The target is a Sel1 repeat family protein from Sphingopyxis.

Target sequence: MTTARPSIVALGVAALMMSGCDNLVERKSSDQSVSSAAGVDGASTFDIVPAERIALQQQARAGDGEAAYKLALFYGMAGGESGVAGDPRNLREEERWLRLSAKAGFEPGRHSLAVKIGPKDCPTARQMMTEIAEKSSDPQLSKNAQSWLKDDALCK

Starting minibinder: MSRKEEQSERFRNAVRAILRFLLEETGKKAKKLKKEVLEILENEITEEVFREISRKIDEFLEKNKPYFSPKMAAAIKGTIKKYYEKIKS

Predicted complex (target, then binder):
Amino acid sequence: MTTARPSIVALGVAALMMSGCDNLVERKSSDQSVSSAAGVDGASTFDIVPAERIALQQQARAGDGEAAYKLALFYGMAGGESGVAGDPRNLREEERWLRLSAKAGFEPGRHSLAVKIGPKDCPTARQMMTEIAEKSSDPQLSKNAQSWLKDDALCK
Amino acid sequence: MSRKEEQSERFRNAVRAILRFLLEETGKKAKKLKKEVLEILENEITEEVFREISRKIDEFLEKNKPYFSPKMAAAIKGTIKKYYEKIKS
Repeated sequence: MTTARPSIVALGVAALMMSGCDNLVERKSSDQSVSSAAGVDGASTFDIVPAERIALQQQARAGDGEAAYKLALFYGMAGGESGVAGDPRNLREEERWLRLSAKAGFEPGRHSLAVKIGPKDCPTARQMMTEIAEKSSDPQLSKNAQSWLKDDALCK
Repeated sequence: MSRKEEQSERFRNAVRAILRFLLEETGKKAKKLKKEVLEILENEITEEVFREISRKIDEFLEKNKPYFSPKMAAAIKGTIKKYYEKIKS
């Protein structure tokens, strides 16, 4: 009676490396052509190559709030296609993708959007931040949302 | 404007964008960091300035670790380095 096949079952358990410790931001930003520019060593960035950008756009339009959030960070912090962070067109793109992220219920996207629109749409911003404060399973995000709601800081 | 001046201003804009993000995500915990780093940004962007800005942001990310995944923290630091390296080239 042989036990020749139990090692294959153990290989199936090794599939745990597919676990939730994967972060799409790191995968997409770590393998960009950025590694070749001016001595950059391929460290993670918010930059996204065109093929991955197209995939994220499709996912975001299909209701994937995290995909929309990654696109927002690409425009807001990496400067989008132009590479010019802070450019008004990139800031408009950032907000557009944050609105999709928030609509899809992705809490980091809702949080970021609420902060940005607070002065111009206080009721909506407070509603989104209140949902995070009350319903988030992430205690630090909930506590941060409570801090924004205190002293009317969100809408000033 | 020279190429070095243009790339330095792009570096400053990237750092400003990151500081805005840190302030937004931590509910004002980044106020002191923002003030300090903006003052440093007034200087010429040398390697010493880049390393001091990177060190201050890294310390803030470490101190506020629950707000930022390791991948997010790496992306913030990597983006700052990417813009600095463009000044050198």

All structures and binding effects described here are computed predictions, and none is an experimental result.

## Design 1

What happens if the binder takes N to V at position 13, P to H at 66, S to N at 69 and Y to L at 83?

Prediction: The effect is strongly negative, and the starting design remains the baseline. No reliable binding pose emerges. In the baseline, P66 rests against target Q140, and Y83 hydrogen-bonds to the backbone of target A78 and G83, while N13 and S69 make little or no contact. Leucine cannot form those hydrogen bonds, but the blame cannot be pinned on one substitution.

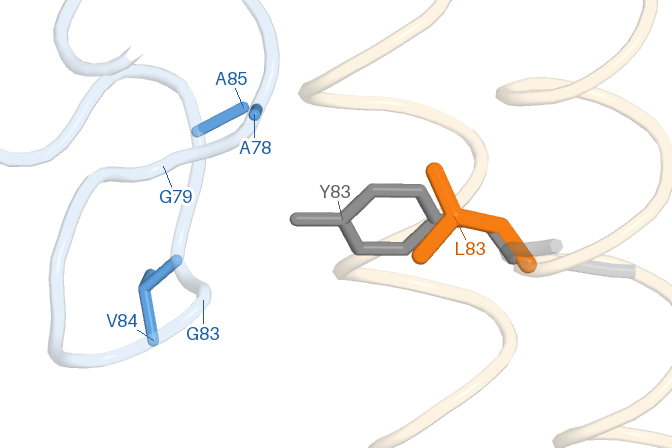
Y to L at position 83, overlaid on the baseline pose near target A78 and G83, with the old side chain gray, the new one orange and target residues blue. The close-ups each come from a single predicted structure, whose polar contacts are dashed; the text follows the consensus of the predictions, so the two can differ.

## Design 2

How does I to L at position 76, in the binder's fourth helix, fare?

Prediction: Predicted affinity is lower, so isoleucine stays. Both isomers pack against target F46, and the contacts do not explain the difference. Perhaps isoleucine's branching fits the ring better.

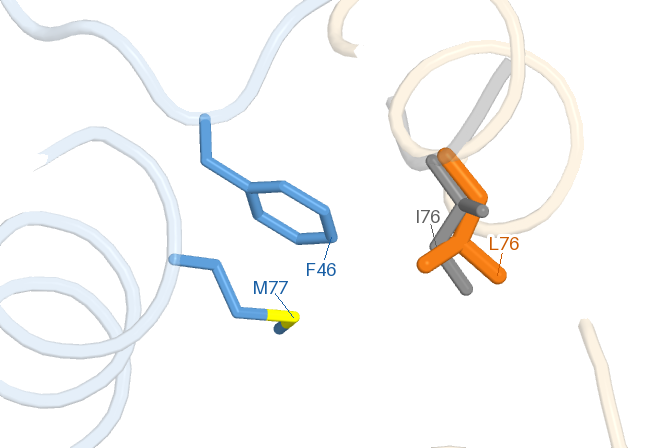
I to L at position 76, with target F46 and M77.

## Design 3

What about N to W at position 13, F to Y at 21, G to Y at 27 and T to N at 79?

Prediction: The set is heavily disfavored by the calculation and is dropped. W13 reaches target G86, but Y21 keeps only M77 of the target's L73 and M77 pair. Y27 trades a backbone hydrogen bond to target N144 for packing on S147, and N79 moves its hydrogen bond from the backbone of target F46 to that of M77. The new contacts apparently do not repay the losses.

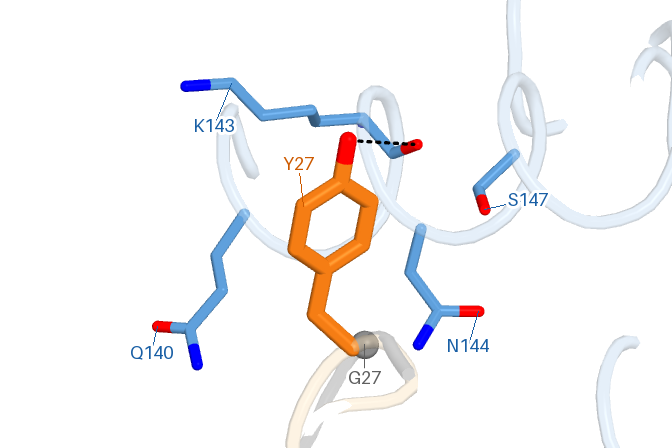
G to Y at position 27, with the old binder overlaid on the new pose near target N144 and S147.

## Design 4

What does K to F at position 71 do?

Prediction: It underperforms badly in silico, and lysine is retained. Binder K71 lies against target D22 and forms a salt bridge with E26; with phenylalanine, the complex cannot be placed with confidence. An uncharged ring is probably a poor partner for these acidic residues.

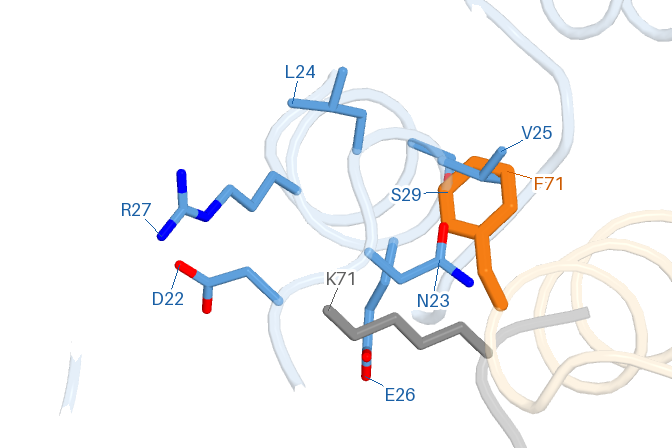
K to F at position 71, overlaid on the baseline pose near target D22 and E26.

## Design 5

And A to Y at position 75, one turn along the same helix?

Prediction: The substitution is computed to be highly unfavorable and is discarded. The methyl group of binder A75 sits against target T45 and F46, whereas the tyrosine variant finds no dependable pose. There is likely no room for a ring.

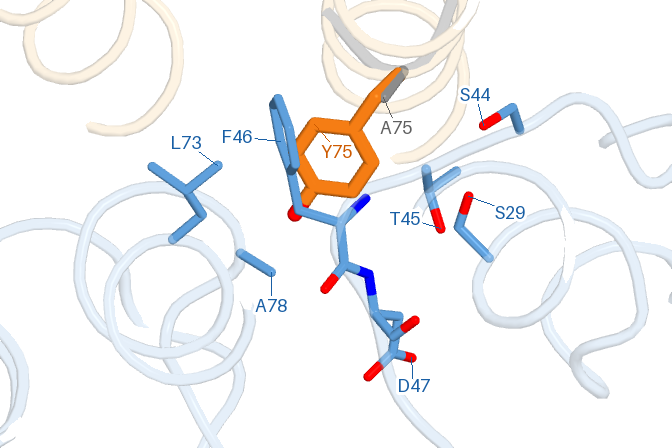
A to Y at position 75, overlaid on the baseline pose near target T45 and F46.

## Design 6

What follows from N to K at position 13, Y to N at 67, K to Y at 71 and T to L at 79?

Prediction: Predicted affinity is much lower, and the baseline stands. Again the pose is unresolved. The set replaces Y67, which packs on target Q140 and N144, and T79, which hydrogen-bonds to the backbone of target F46. It also puts a ring at 71, echoing design 4, though no single cause is isolated.

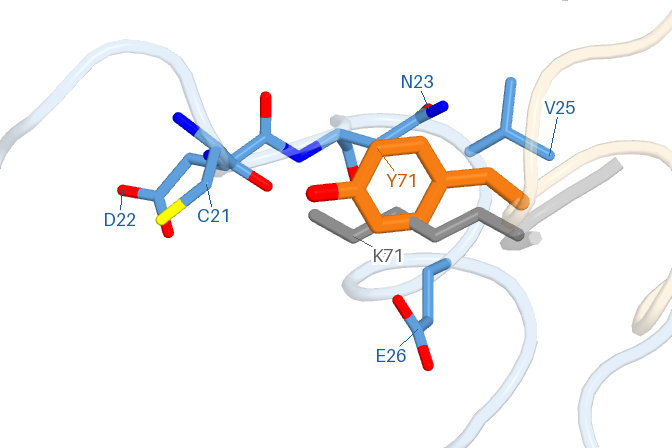
K to Y at position 71, overlaid on the baseline pose near target D22 and E26.

## Design 7

What is the effect of Y to R at position 83, late in the fourth helix?

Prediction: The predicted effect is positive, and this becomes the baseline. The pose shifts, and arginine gives up tyrosine's contacts with target G83. It keeps the hydrogen bond to the backbone of target A78 and adds a salt bridge with D47. Supplying both a donor and a complementary charge plausibly explains the gain.

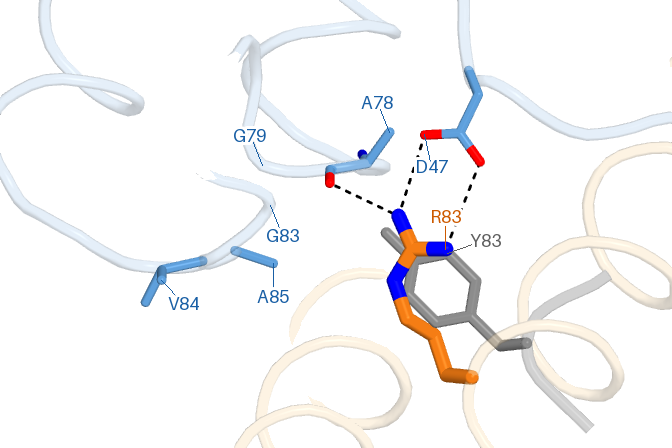
Y to R at position 83, with target D47, A78 and G83.

## Design 8

How does the binder's loop respond to G to L at position 27?

Prediction: The computed effect is about neutral, so glycine stays. G27 only grazes target N144 and W148 in this baseline. Leucine packs on target S147 and W148 as the pose shifts, showing that added contact need not raise predicted affinity.

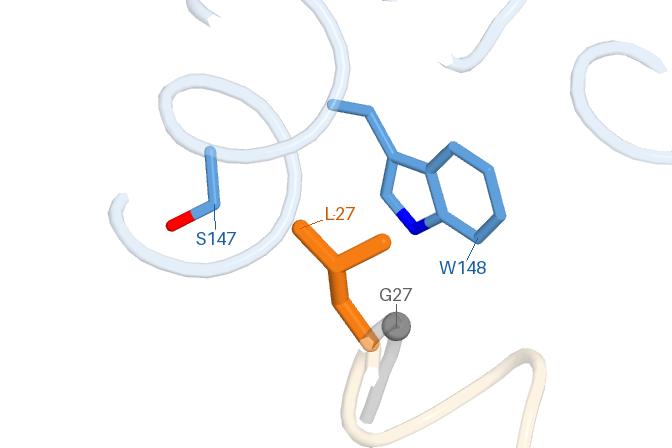
G to L at position 27, with target S147 and W148.

## Design 9

What does F to Y at position 21, in the first helix, do on its own?

Prediction: The calculation strongly disfavors it, and phenylalanine is kept. Both rings pack on target L73 and M77, but the pose moves and binder P66 loses target Q140. The added hydroxyl may be costly to bury in this nonpolar patch, which would also fit design 3.

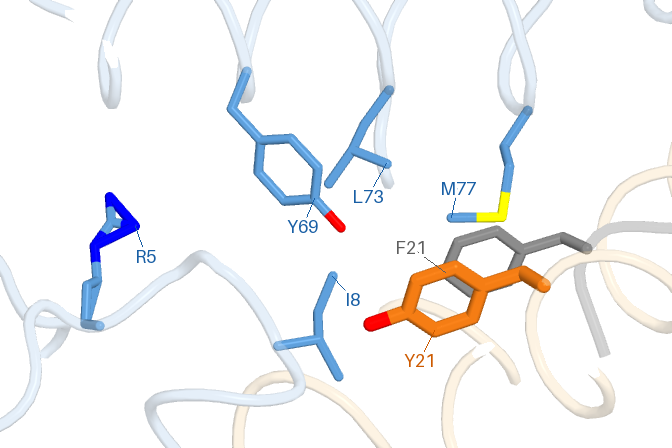
F to Y at position 21, with target L73 and M77.

## Design 10

What comes of I to V at position 18, E to Y at 25, A to G at 74 and R to H at 83?

Prediction: This design falls far below the baseline in silico and is set aside. No convincing pose remains. In the baseline, I18 packs on target M77, E25 pairs with target R5 and hydrogen-bonds to S112, and R83 pairs with target D47. Tyrosine and histidine are poor stand-ins for those charges, though their separate effects are unknown.

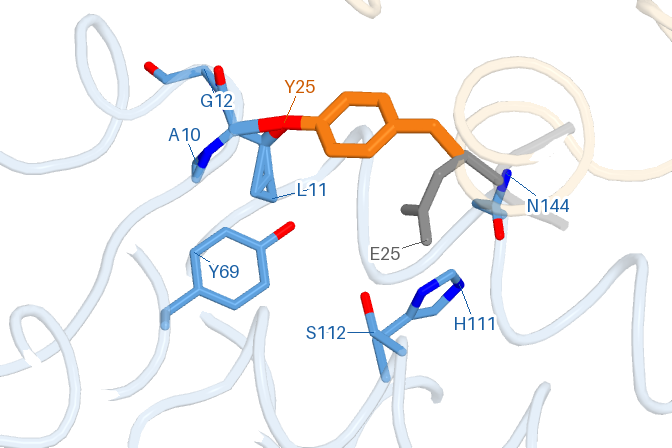
E to Y at position 25, with target residues including S112 and N144.

## Design 11

What about A to G at position 75?

Prediction: The substitution is computed to be favorable and enters the baseline. Where alanine packs on target T45 and F46, glycine only brushes them, along with G42 and A43. The pose shifts, bringing binder K71 onto target T45 and binder K82 onto A43, although the R83 salt bridge and hydrogen bonds from E25 and T79 are lost. Glycine usually costs helix stability, but here it may let the helix settle better against the target, consistent with design 5.

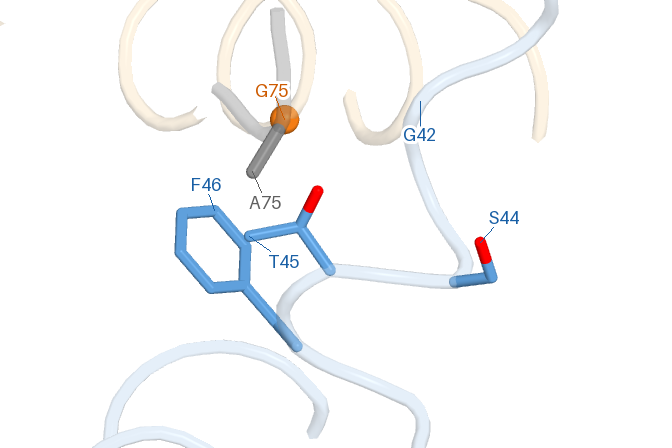
A to G at position 75, with target G42, S44, T45 and F46.

## Design 12

How do A to F at position 14, L to F at 23, M to F at 72 and G to H at 75 fare together?

Prediction: The predicted effect is sharply negative, and none is kept. F14 gains packing on target F46 and M77, F23 stays marginal, and F72 moves from target F46 to V40 and A43. H75 finds no steady partner, and binder E24 and G27 lose backbone hydrogen bonds to target N144. Crowding at 75 is a plausible but unproven cause.

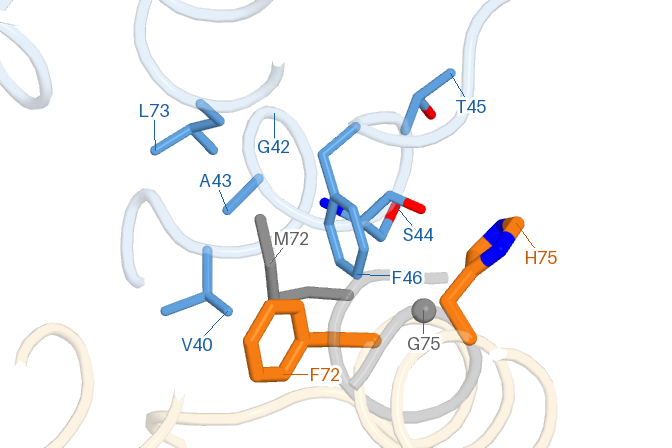
G to H at position 75 and M to F at 72, with target V40, A43, T45 and F46.

## Design 13

What results from N to I at position 13, L to V at 23, E to Y at 25 and A to L at 74?

Prediction: Predicted affinity drops steeply, leaving the baseline unchanged. I13 and L74 remain peripheral, V23 packs on target W148, and Y25 keeps the backbone hydrogen bond to target N144. However, binder E24 and G27 lose theirs, and R10 loses its bond to target S82. These indirect losses may outweigh the new packing.

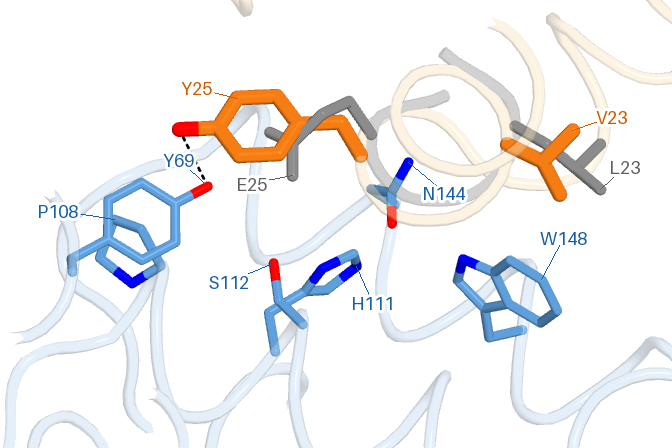
E to Y at position 25 and L to V at 23, with target N144 and W148.

## Design 14

What happens with A to S at position 17, R to L at 20, E to D at 25 and M to L at 72?

Prediction: The combination is computed to be very unfavorable and is not adopted. Its pose is uncertain. Leucine cannot reproduce R20's salt bridge with target E94 or its hydrogen bond to the backbone of target G76. That loss is one candidate among several.

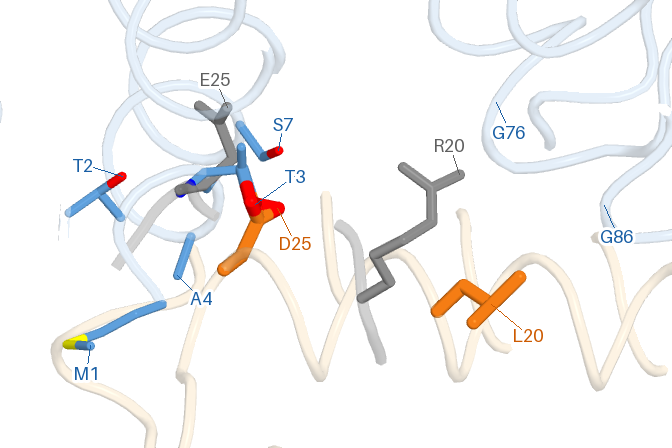
E to D at position 25 and R to L at 20, with target residues including G76 and G86.

## Design 15

What do A to T at position 14, M to S at 72, T to L at 79 and K to A at 82 do?

Prediction: This design outperforms the baseline in silico and replaces it. L79 packs on target M77 and A78, which suits a nonpolar side chain; T79 made only glancing contacts. T14 touches lightly, S72 eases off target F46, and A82 gives up lysine's salt bridge with target D47, which binder R83 regains. Better packing may contribute, but the credit belongs to the set.

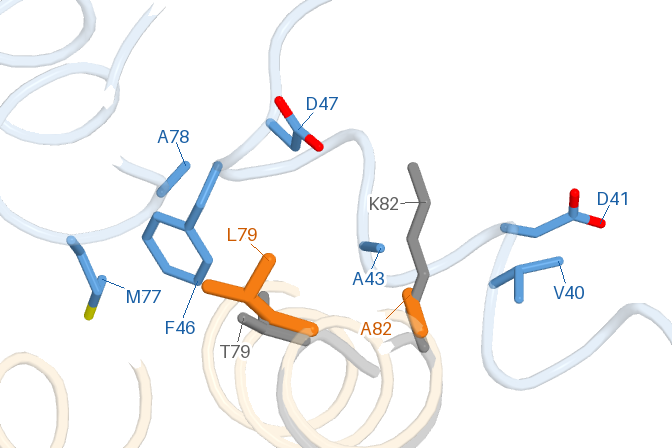
T to L at position 79 and K to A at 82, with target A43, D47, M77 and A78.

## What the target asks of a binder

Design 15 is the best overall, with a confidently modelled interface and much higher predicted affinity than the start. It carries T14, S72, G75, L79, A82 and R83.

Final sequence: MSRKEEQSERFRNTVRAILRFLLEETGKKAKKLKKEVLEILENEITEEVFREISRKIDEFLEKNKPYFSPKSAAGIKGLIKARYEKIKS

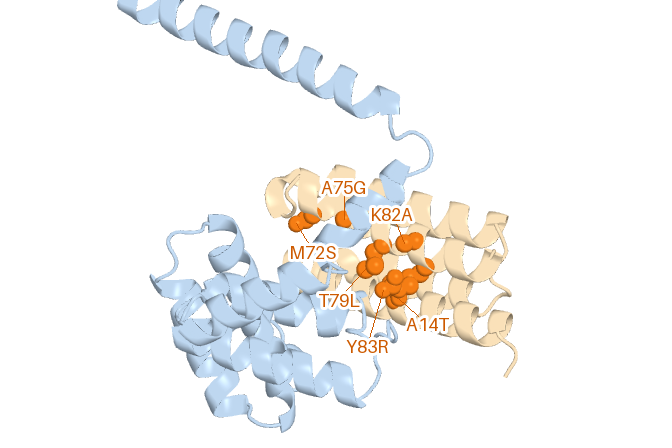
The final complex, with the target pale blue, the binder pale orange and side chains that differ from the start as orange spheres.

The predictions favor a nonpolar center: binder A17, I18, F21 and L79 around target M77, and I76 against target F46. Charged partners surround it, with binder R83 at target D47, R20 at E94 and K28 at D151, while the backbone at binder positions 25 and 27 hydrogen-bonds with target N144. Single substitutions most directly support arginine at 83 and glycine at 75; the other retained changes are supported only as a group. The calculations argue against bulk at 75, tyrosine at 21, leucine at 76 and an aromatic ring in place of K71.